The target was an ArpU family transcriptional regulator from Paenibacillus antarcticus, or possibly one domain of it. Its binding site was a largely helical surface, where small and hydrophobic side chains lay among charged ones, with a loop alongside. The binder was a nanobody, numbered here sequentially along its chain. All structures and binding outcomes were computed by a model, and none was measured.

The target sequence: MGAMEQLELFPKATESDIELAIQFLIEYPEMMAALKAMDRIGELSPSQKLLYASYKDKVETINIAVSSIIDEEVKDIIQHRYFKVSRRKYTVMRFQGKMSESTIDRRIEKGLITITNTLKVAGII

The starting nanobody: QVQLVESGGGLVQAGGSLRLSCAASGYFFFTLADGWFRQAPGKEREGVAAMVFLLGLPLYADSVKGRFTISRDKGKNTVYLQMDSLKPEDTATYYCAADFGIYGRGLEDHWGQGTQVTVSS

Backbone model:
Amino acid sequence: MGAMEQLELFPKATESDIELAIQFLIEYPEMMAALKAMDRIGELSPSQKLLYASYKDKVETINIAVSSIIDEEVKDIIQHRYFKVSRRKYTVMRFQGKMSESTIDRRIEKGLITITNTLKVAGII
Amino acid sequence: QVQLVESGGGLVQAGGSLRLSCAASGYFFFTLADGWFRQAPGKEREGVAAMVFLLGLPLYADSVKGRFTISRDKGKNTVYLQMDSLKPEDTATYYCAADFGIYGRGLEDHWGQGTQVTVSS
């Protein structure tokens, strides 16, 4: 019975899964910059074409994961935190008029769990 | 309030070398990518070289591979373009560009004013 049945119907995000997802989100702006630079500089080598395809796949999967966040406020906070600024304090400054700092942190965590689950299902992590 | 300042252009004989510099000033920002573009009279601006922080490896246009080298000074917002084995067709105004993640999306977010490179035959 054990090995035939799945242990969980939905994979649960572990702390290490969330940490890996955070690393992907931190890298997302740099992968976007790489894709843009590759688009503007001449012909890519075969190895650079493979890297381009890999970055494009990761970026598209992250876009899907972020879009899977149903709560628009959580989505806005995530996008600001990881794609528009490099430091948490700037996100706190942006949203502190609407909610407490602890609430901002809880909503970031909520968004990260959703993103992590999507990235796990996609096999990226 | 980020400013890019190119320097190092000039007149040089074919086969010679020049080193262009691009210094960023203003806010202390982390650049995601740095690049060099050039525009000859009557031509469209073309990409020459780029350095993307995450890649760790430079990108070059085919016309300059093996002759030009882009590099970045660690700990400074300064990027260089070493141009060796220069040809008359390298004559152009050279622009540096930067992608500052905070403000924009791509190398064309910020441009320098340009530095002239003229290669005589």

At the outset, the nanobody's CDR1 leaned on target Pro29, Glu30 and Ala33, while CDR2 covered target Ala34, Ala37, Met38 and Ile41. CDR3 reached target Lys36 and Arg40.

The first round tested p.Gly101Met in CDR3, where the glycine only grazed target Lys84. Computed binding went up. The methionine settled against target Pro29 and binder Phe29 picked up target Val85, Ser86 and Tyr90, although binder Glu108 lost its salt bridge to target Arg40. A flexible, nonpolar side chain probably covered surface that glycine had left bare. This variant became the current lead.

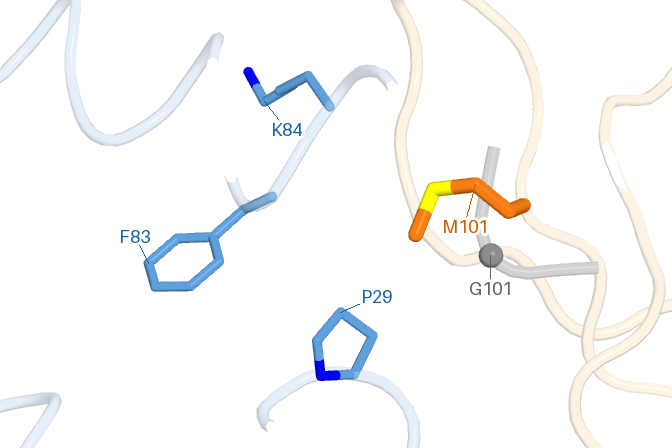
The mutation p.Gly101Met beside target Pro29, Phe83 and Lys84, with the old residue in gray, the new one in orange and target residues in blue. Each close-up shows one of several predicted models, with close polar atoms joined by dashes; the discussion ignores those that don't recur across predictions.

Next came p.Leu55Phe/p.Tyr103Gly. In CDR2, Leu55 lay against target Ala34, Met38 and Leu51, and in CDR3, Tyr103 rested on target Val85 and Tyr90. The pair came out behind in the prediction, and the model could not place the binder reliably. Crowding at one position or lost packing at the other could have been responsible.

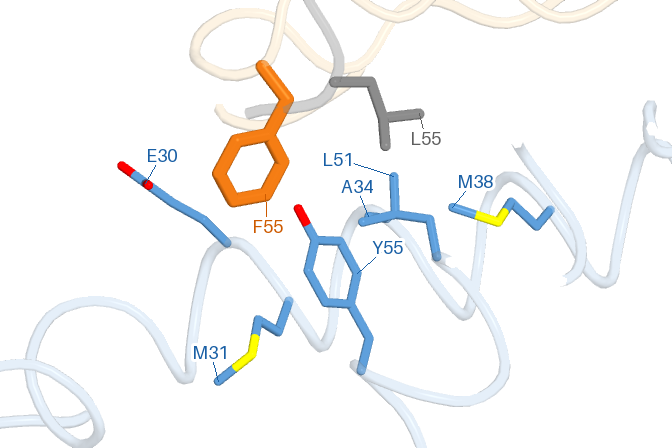
The mutation p.Leu55Phe with target Glu30, Met31, Ala34, Met38, Leu51 and Tyr55.

The following round made two CDR2 mutations, p.Val52Ile/p.Phe53Leu. Val52 touched target Ala34, whereas Phe53 had no lasting contact. The result was a predicted gain. Ile52 reached target Met38 as well as Ala34, and Leu53 stayed off the target. Binder Leu32 gained contact with target Ala33, while binder Leu54 let go of target Met31 and Tyr55, and binder Leu55 of target Met38. Isoleucine's extra carbon may have improved the fit, but neither mutation was tested alone. Both entered the current lead.

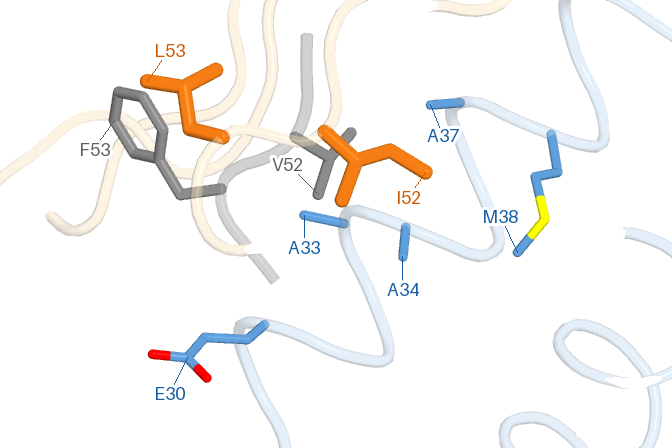
The mutations p.Val52Ile/p.Phe53Leu near target Glu30, Ala33, Ala34, Ala37 and Met38.

With p.Leu32Tyr/p.Ile52Trp, aromatic rings replaced CDR1's Leu32, which sat on target Pro29, Glu30 and Ala33, and Ile52, which sat on target Ala34 and Met38. Computed binding fell sharply, and no dependable arrangement of the complex emerged. One or both rings may have been too bulky to lie so close to the helix.

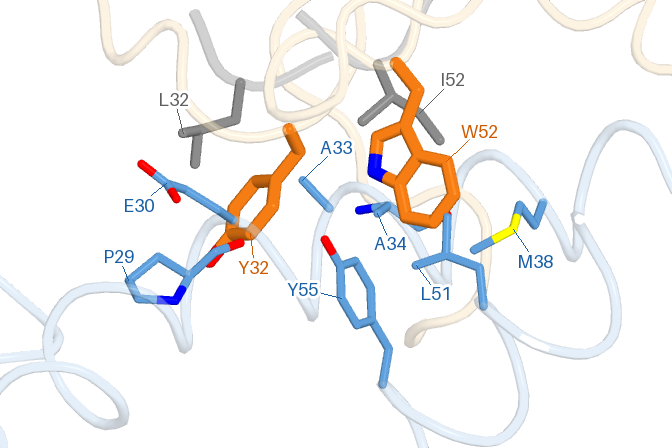
The variant p.Leu32Tyr/p.Ile52Trp laid onto the earlier pose, with target Pro29, Glu30, Ala33, Ala34, Met38, Leu51 and Tyr55.

Then came p.Asp99Glu/p.Ile102Trp in CDR3. Asp99 touched target Ala33 and formed a salt bridge with target Lys36, while Ile102 merely brushed target Lys84. Together the mutations were predicted to impair binding. Yet Glu99 kept the old contacts and added a salt bridge to target Arg40, and Trp102 remained peripheral. The contacts did not explain the loss.

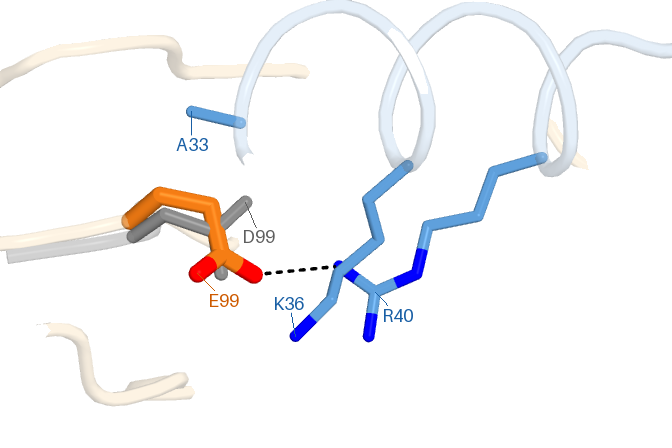
The mutation p.Asp99Glu with target Ala33, Lys36 and Arg40.

The mutation p.Gly104Ile changed a CDR3 glycine whose backbone was hydrogen-bonded to the backbone of target Lys84. It brought a large predicted loss. The hydrogen bond disappeared, Ile104 only skimmed target Lys84 and Val85, and binder Tyr103 came away from Val85. Glycine allows close approaches and backbone angles that branched residues resist, and this bond probably depended on that freedom.

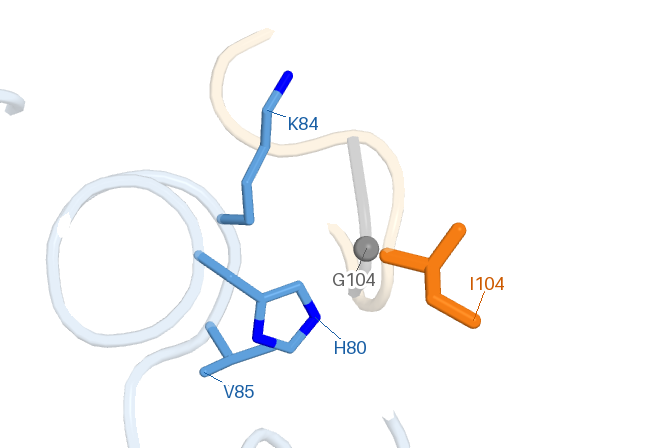
The mutation p.Gly104Ile with target His80, Lys84 and Val85.

Back in CDR2, p.Leu57Ile altered a residue in faint contact with target Gln48 and Leu51. The variant came out far behind in the prediction. Ile57 made no stable contact, binder Asp62 left target Glu43, and binder Asp99 left target Ala33. Branching nearer the backbone may have disturbed the loop, though these modest changes hardly accounted for so large a drop.

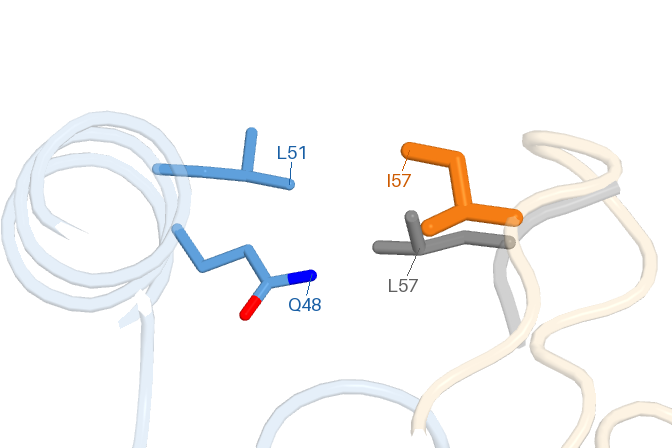
The mutation p.Leu57Ile with target Gln48 and Leu51.

The next round, p.Leu59Phe, replaced the CDR2 leucine nestled among target Ala37, Met38 and Ile41. Computed binding went down steeply, and the binder's placement became uncertain. Phenylalanine is also hydrophobic, so the likely problem was the shape of its broad, rigid ring.

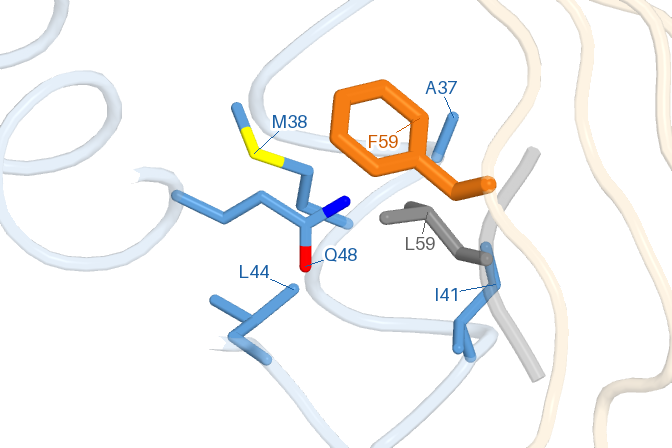
The mutation p.Leu59Phe with target Ala37, Met38, Ile41, Leu44 and Gln48.

With p.Leu59Tyr, the same leucine, on the same hydrophobic patch, gave way to a ring bearing a hydroxyl. This too was predicted to impair binding severely, leaving no trustworthy model of the complex. The two results suggested a space suited to a compact aliphatic side chain.

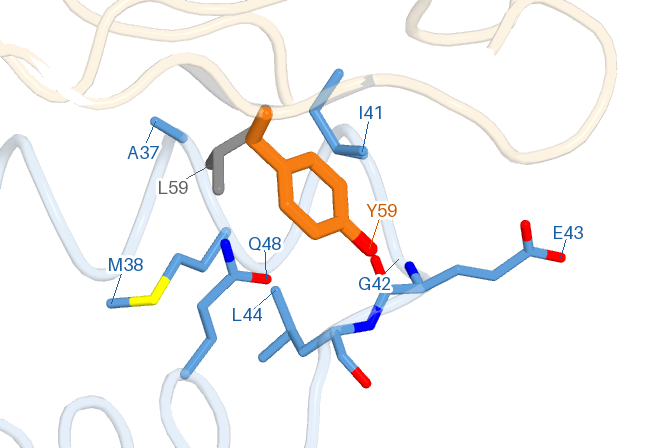
The variant p.Leu59Tyr laid onto the earlier pose, with target Ala37, Met38, Ile41, Gly42, Glu43, Leu44 and Gln48.

In p.Asp99Val, the mutation removed the acid that touched target Ala33 and paired with target Lys36. Computed binding was essentially unchanged. Val99 still touched both residues, without the salt bridge, while binder Leu107 met target Pro29 and binder Asp109 met target Lys36. The charge pair was apparently dispensable, or the new contacts made up for it. The current lead kept its aspartate.

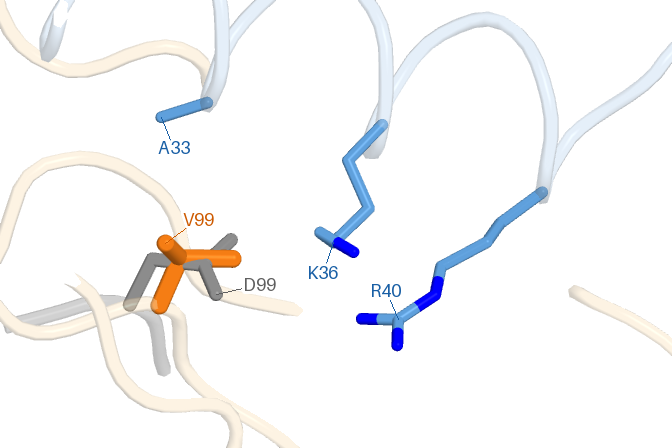
The mutation p.Asp99Val with target Ala33, Lys36 and Arg40.

The mutation p.Leu54Arg changed a CDR2 leucine that lay against target Glu30. It was predicted to improve binding. Arginine preserved that contact and added a salt bridge to the same glutamate. Its long stem could plausibly pack as leucine had, while its positive tip complemented the acid. Arg54 joined the current lead.

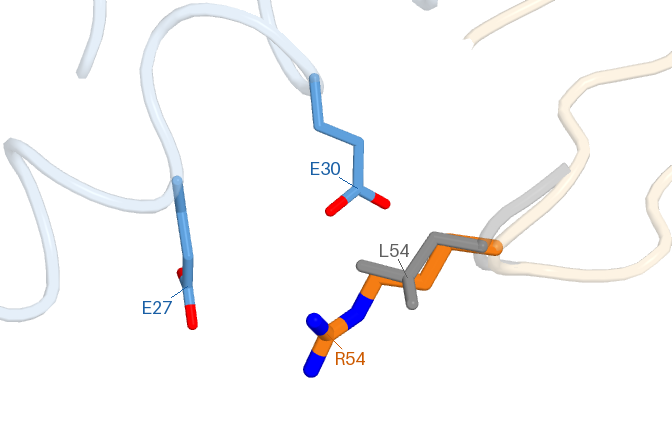
The mutation p.Leu54Arg with target Glu27 and Glu30.

Then p.Tyr103Gly was tried alone, removing the ring that rested on target Tyr90. There was a predicted loss. The glycine had only a glancing contact with target Lys84, so the missing aromatic packing was the likely cause. It may also have contributed to the earlier result with p.Leu55Phe.

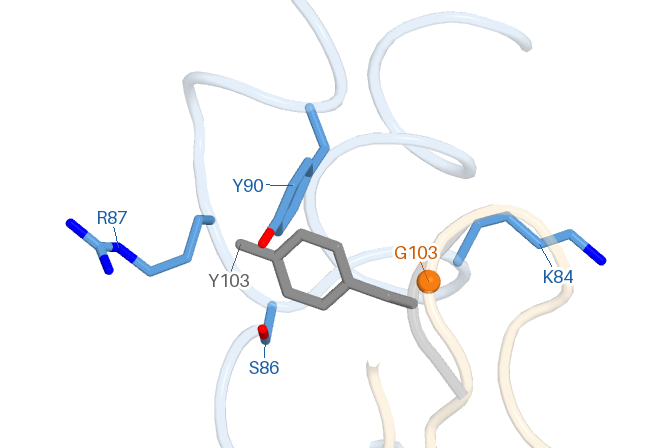
The mutation p.Tyr103Gly with target Lys84, Ser86, Arg87 and Tyr90.

Another round revisited p.Gly104Ile, now with Arg54 present and the glycine still sharing a backbone hydrogen bond with target Lys84. Once more, computed binding dropped heavily. This time isoleucine did sit against Lys84, but the hydrogen bond was again absent. Side-chain contact seemed a poor substitute for the backbone pairing.

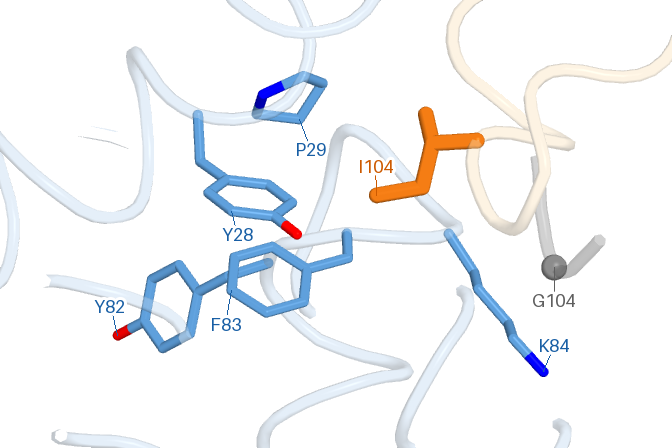
The mutation p.Gly104Ile, with the old binder laid onto the new pose, near target Tyr28, Pro29, Tyr82, Phe83 and Lys84.

The pair p.Leu59Gln/p.Tyr103His changed both the leucine on target Ala37, Met38 and Ile41 and the tyrosine on target Tyr90. It fell far behind in the prediction, with no reliable docking. A polar amide on a greasy patch and a smaller ring at Tyr90 were both plausible liabilities, and their effects could not be separated.

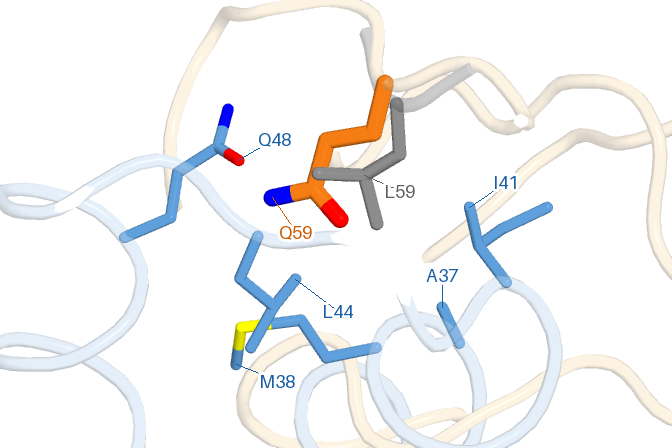
The variant p.Leu59Gln/p.Tyr103His laid onto the earlier pose, with Gln59 near target Ala37, Met38, Ile41, Leu44 and Gln48.

Next, p.Ile52His replaced the isoleucine lying on target Ala34. The predicted loss was large, and the model found no convincing position for the binder. A flat, polar ring probably suited this nonpolar spot less well than valine or isoleucine had.

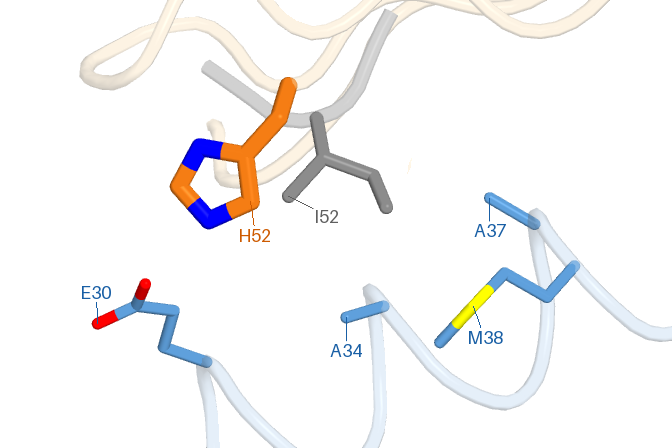
The variant p.Ile52His laid onto the earlier pose, with target Glu30, Ala34, Ala37 and Met38.

In CDR3, p.Arg105Trp swapped out an arginine that scarcely met target Lys84. Computed binding went far down. Trp105 made only marginal contact with target Lys84 and Val85, and neighboring binder Gly104 lost its hydrogen bond to Lys84. The bulky ring may have pulled the loop out of alignment.

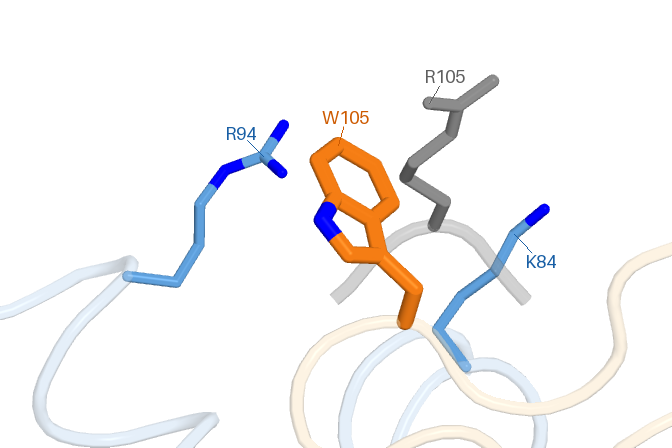
The mutation p.Arg105Trp with target Lys84 and Arg94.

In CDR1, p.Ala33Ser added a hydroxyl to binder Ala33, which faced the target's own Ala33. The prediction stayed about level. Serine lightly touched target Ala33 and Ala37, and binder Asp99 gained a salt bridge to target Arg40. Serine was apparently small enough to be tolerated, but the current lead retained alanine.

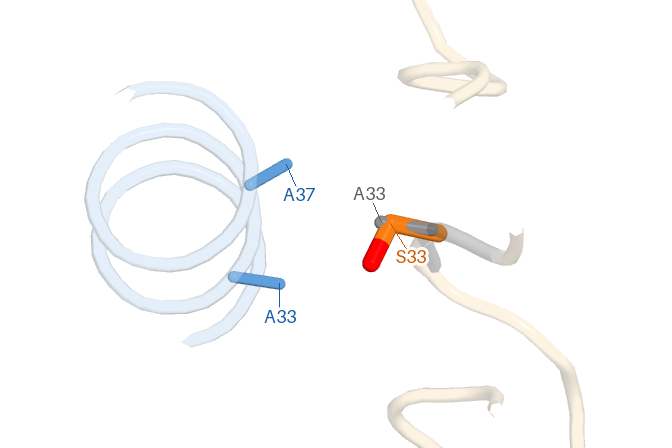
The mutation p.Ala33Ser with target Ala33 and Ala37.

The best design overall therefore carried p.Val52Ile/p.Phe53Leu/p.Leu54Arg/p.Gly101Met. It showed a large predicted gain over the start, with a confidently modelled interface.

Its sequence: QVQLVESGGGLVQAGGSLRLSCAASGYFFFTLADGWFRQAPGKEREGVAAMILRLGLPLYADSVKGRFTISRDKGKNTVYLQMDSLKPEDTATYYCAADFMIYGRGLEDHWGQGTQVTVSS

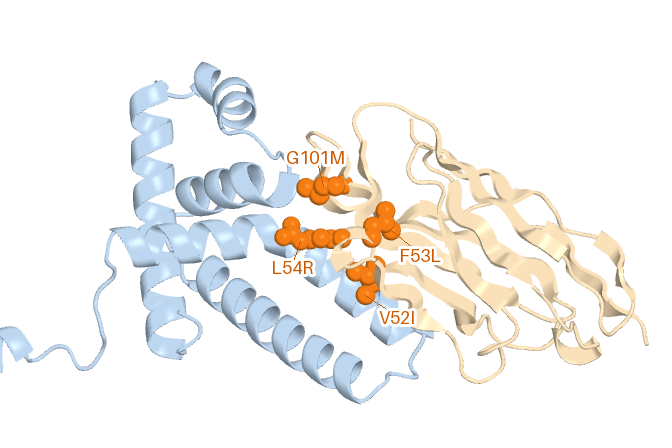
The whole final complex, with the target in pale blue, the binder in pale orange and side chains that differ from the start as orange spheres.

For this target, the predictions favored aliphatic side chains along the helix: binder Leu59 on target Ala37, Met38 and Ile41, and binder Ile52 on target Ala34. Binder Leu32 and a small residue at binder position 33 covered the adjoining surface, and arginine at binder position 54 complemented target Glu30. In CDR3, they favored Met101 against target Pro29, Phe83 and Lys84, Tyr103 against target Tyr90, and Gly104 for its backbone bond to target Lys84. Binder position 99 accepted aspartate or valine, and a new salt bridge to target Arg40 did not guarantee a predicted gain.

The predictions argued against rings at binder positions 52 and 59, and against removing the ring at 103. They also disfavored isoleucine at binder position 57, despite leucine's slight contact there, and bulky replacements at 104 or 105 that cost CDR3 its backbone bond to the target.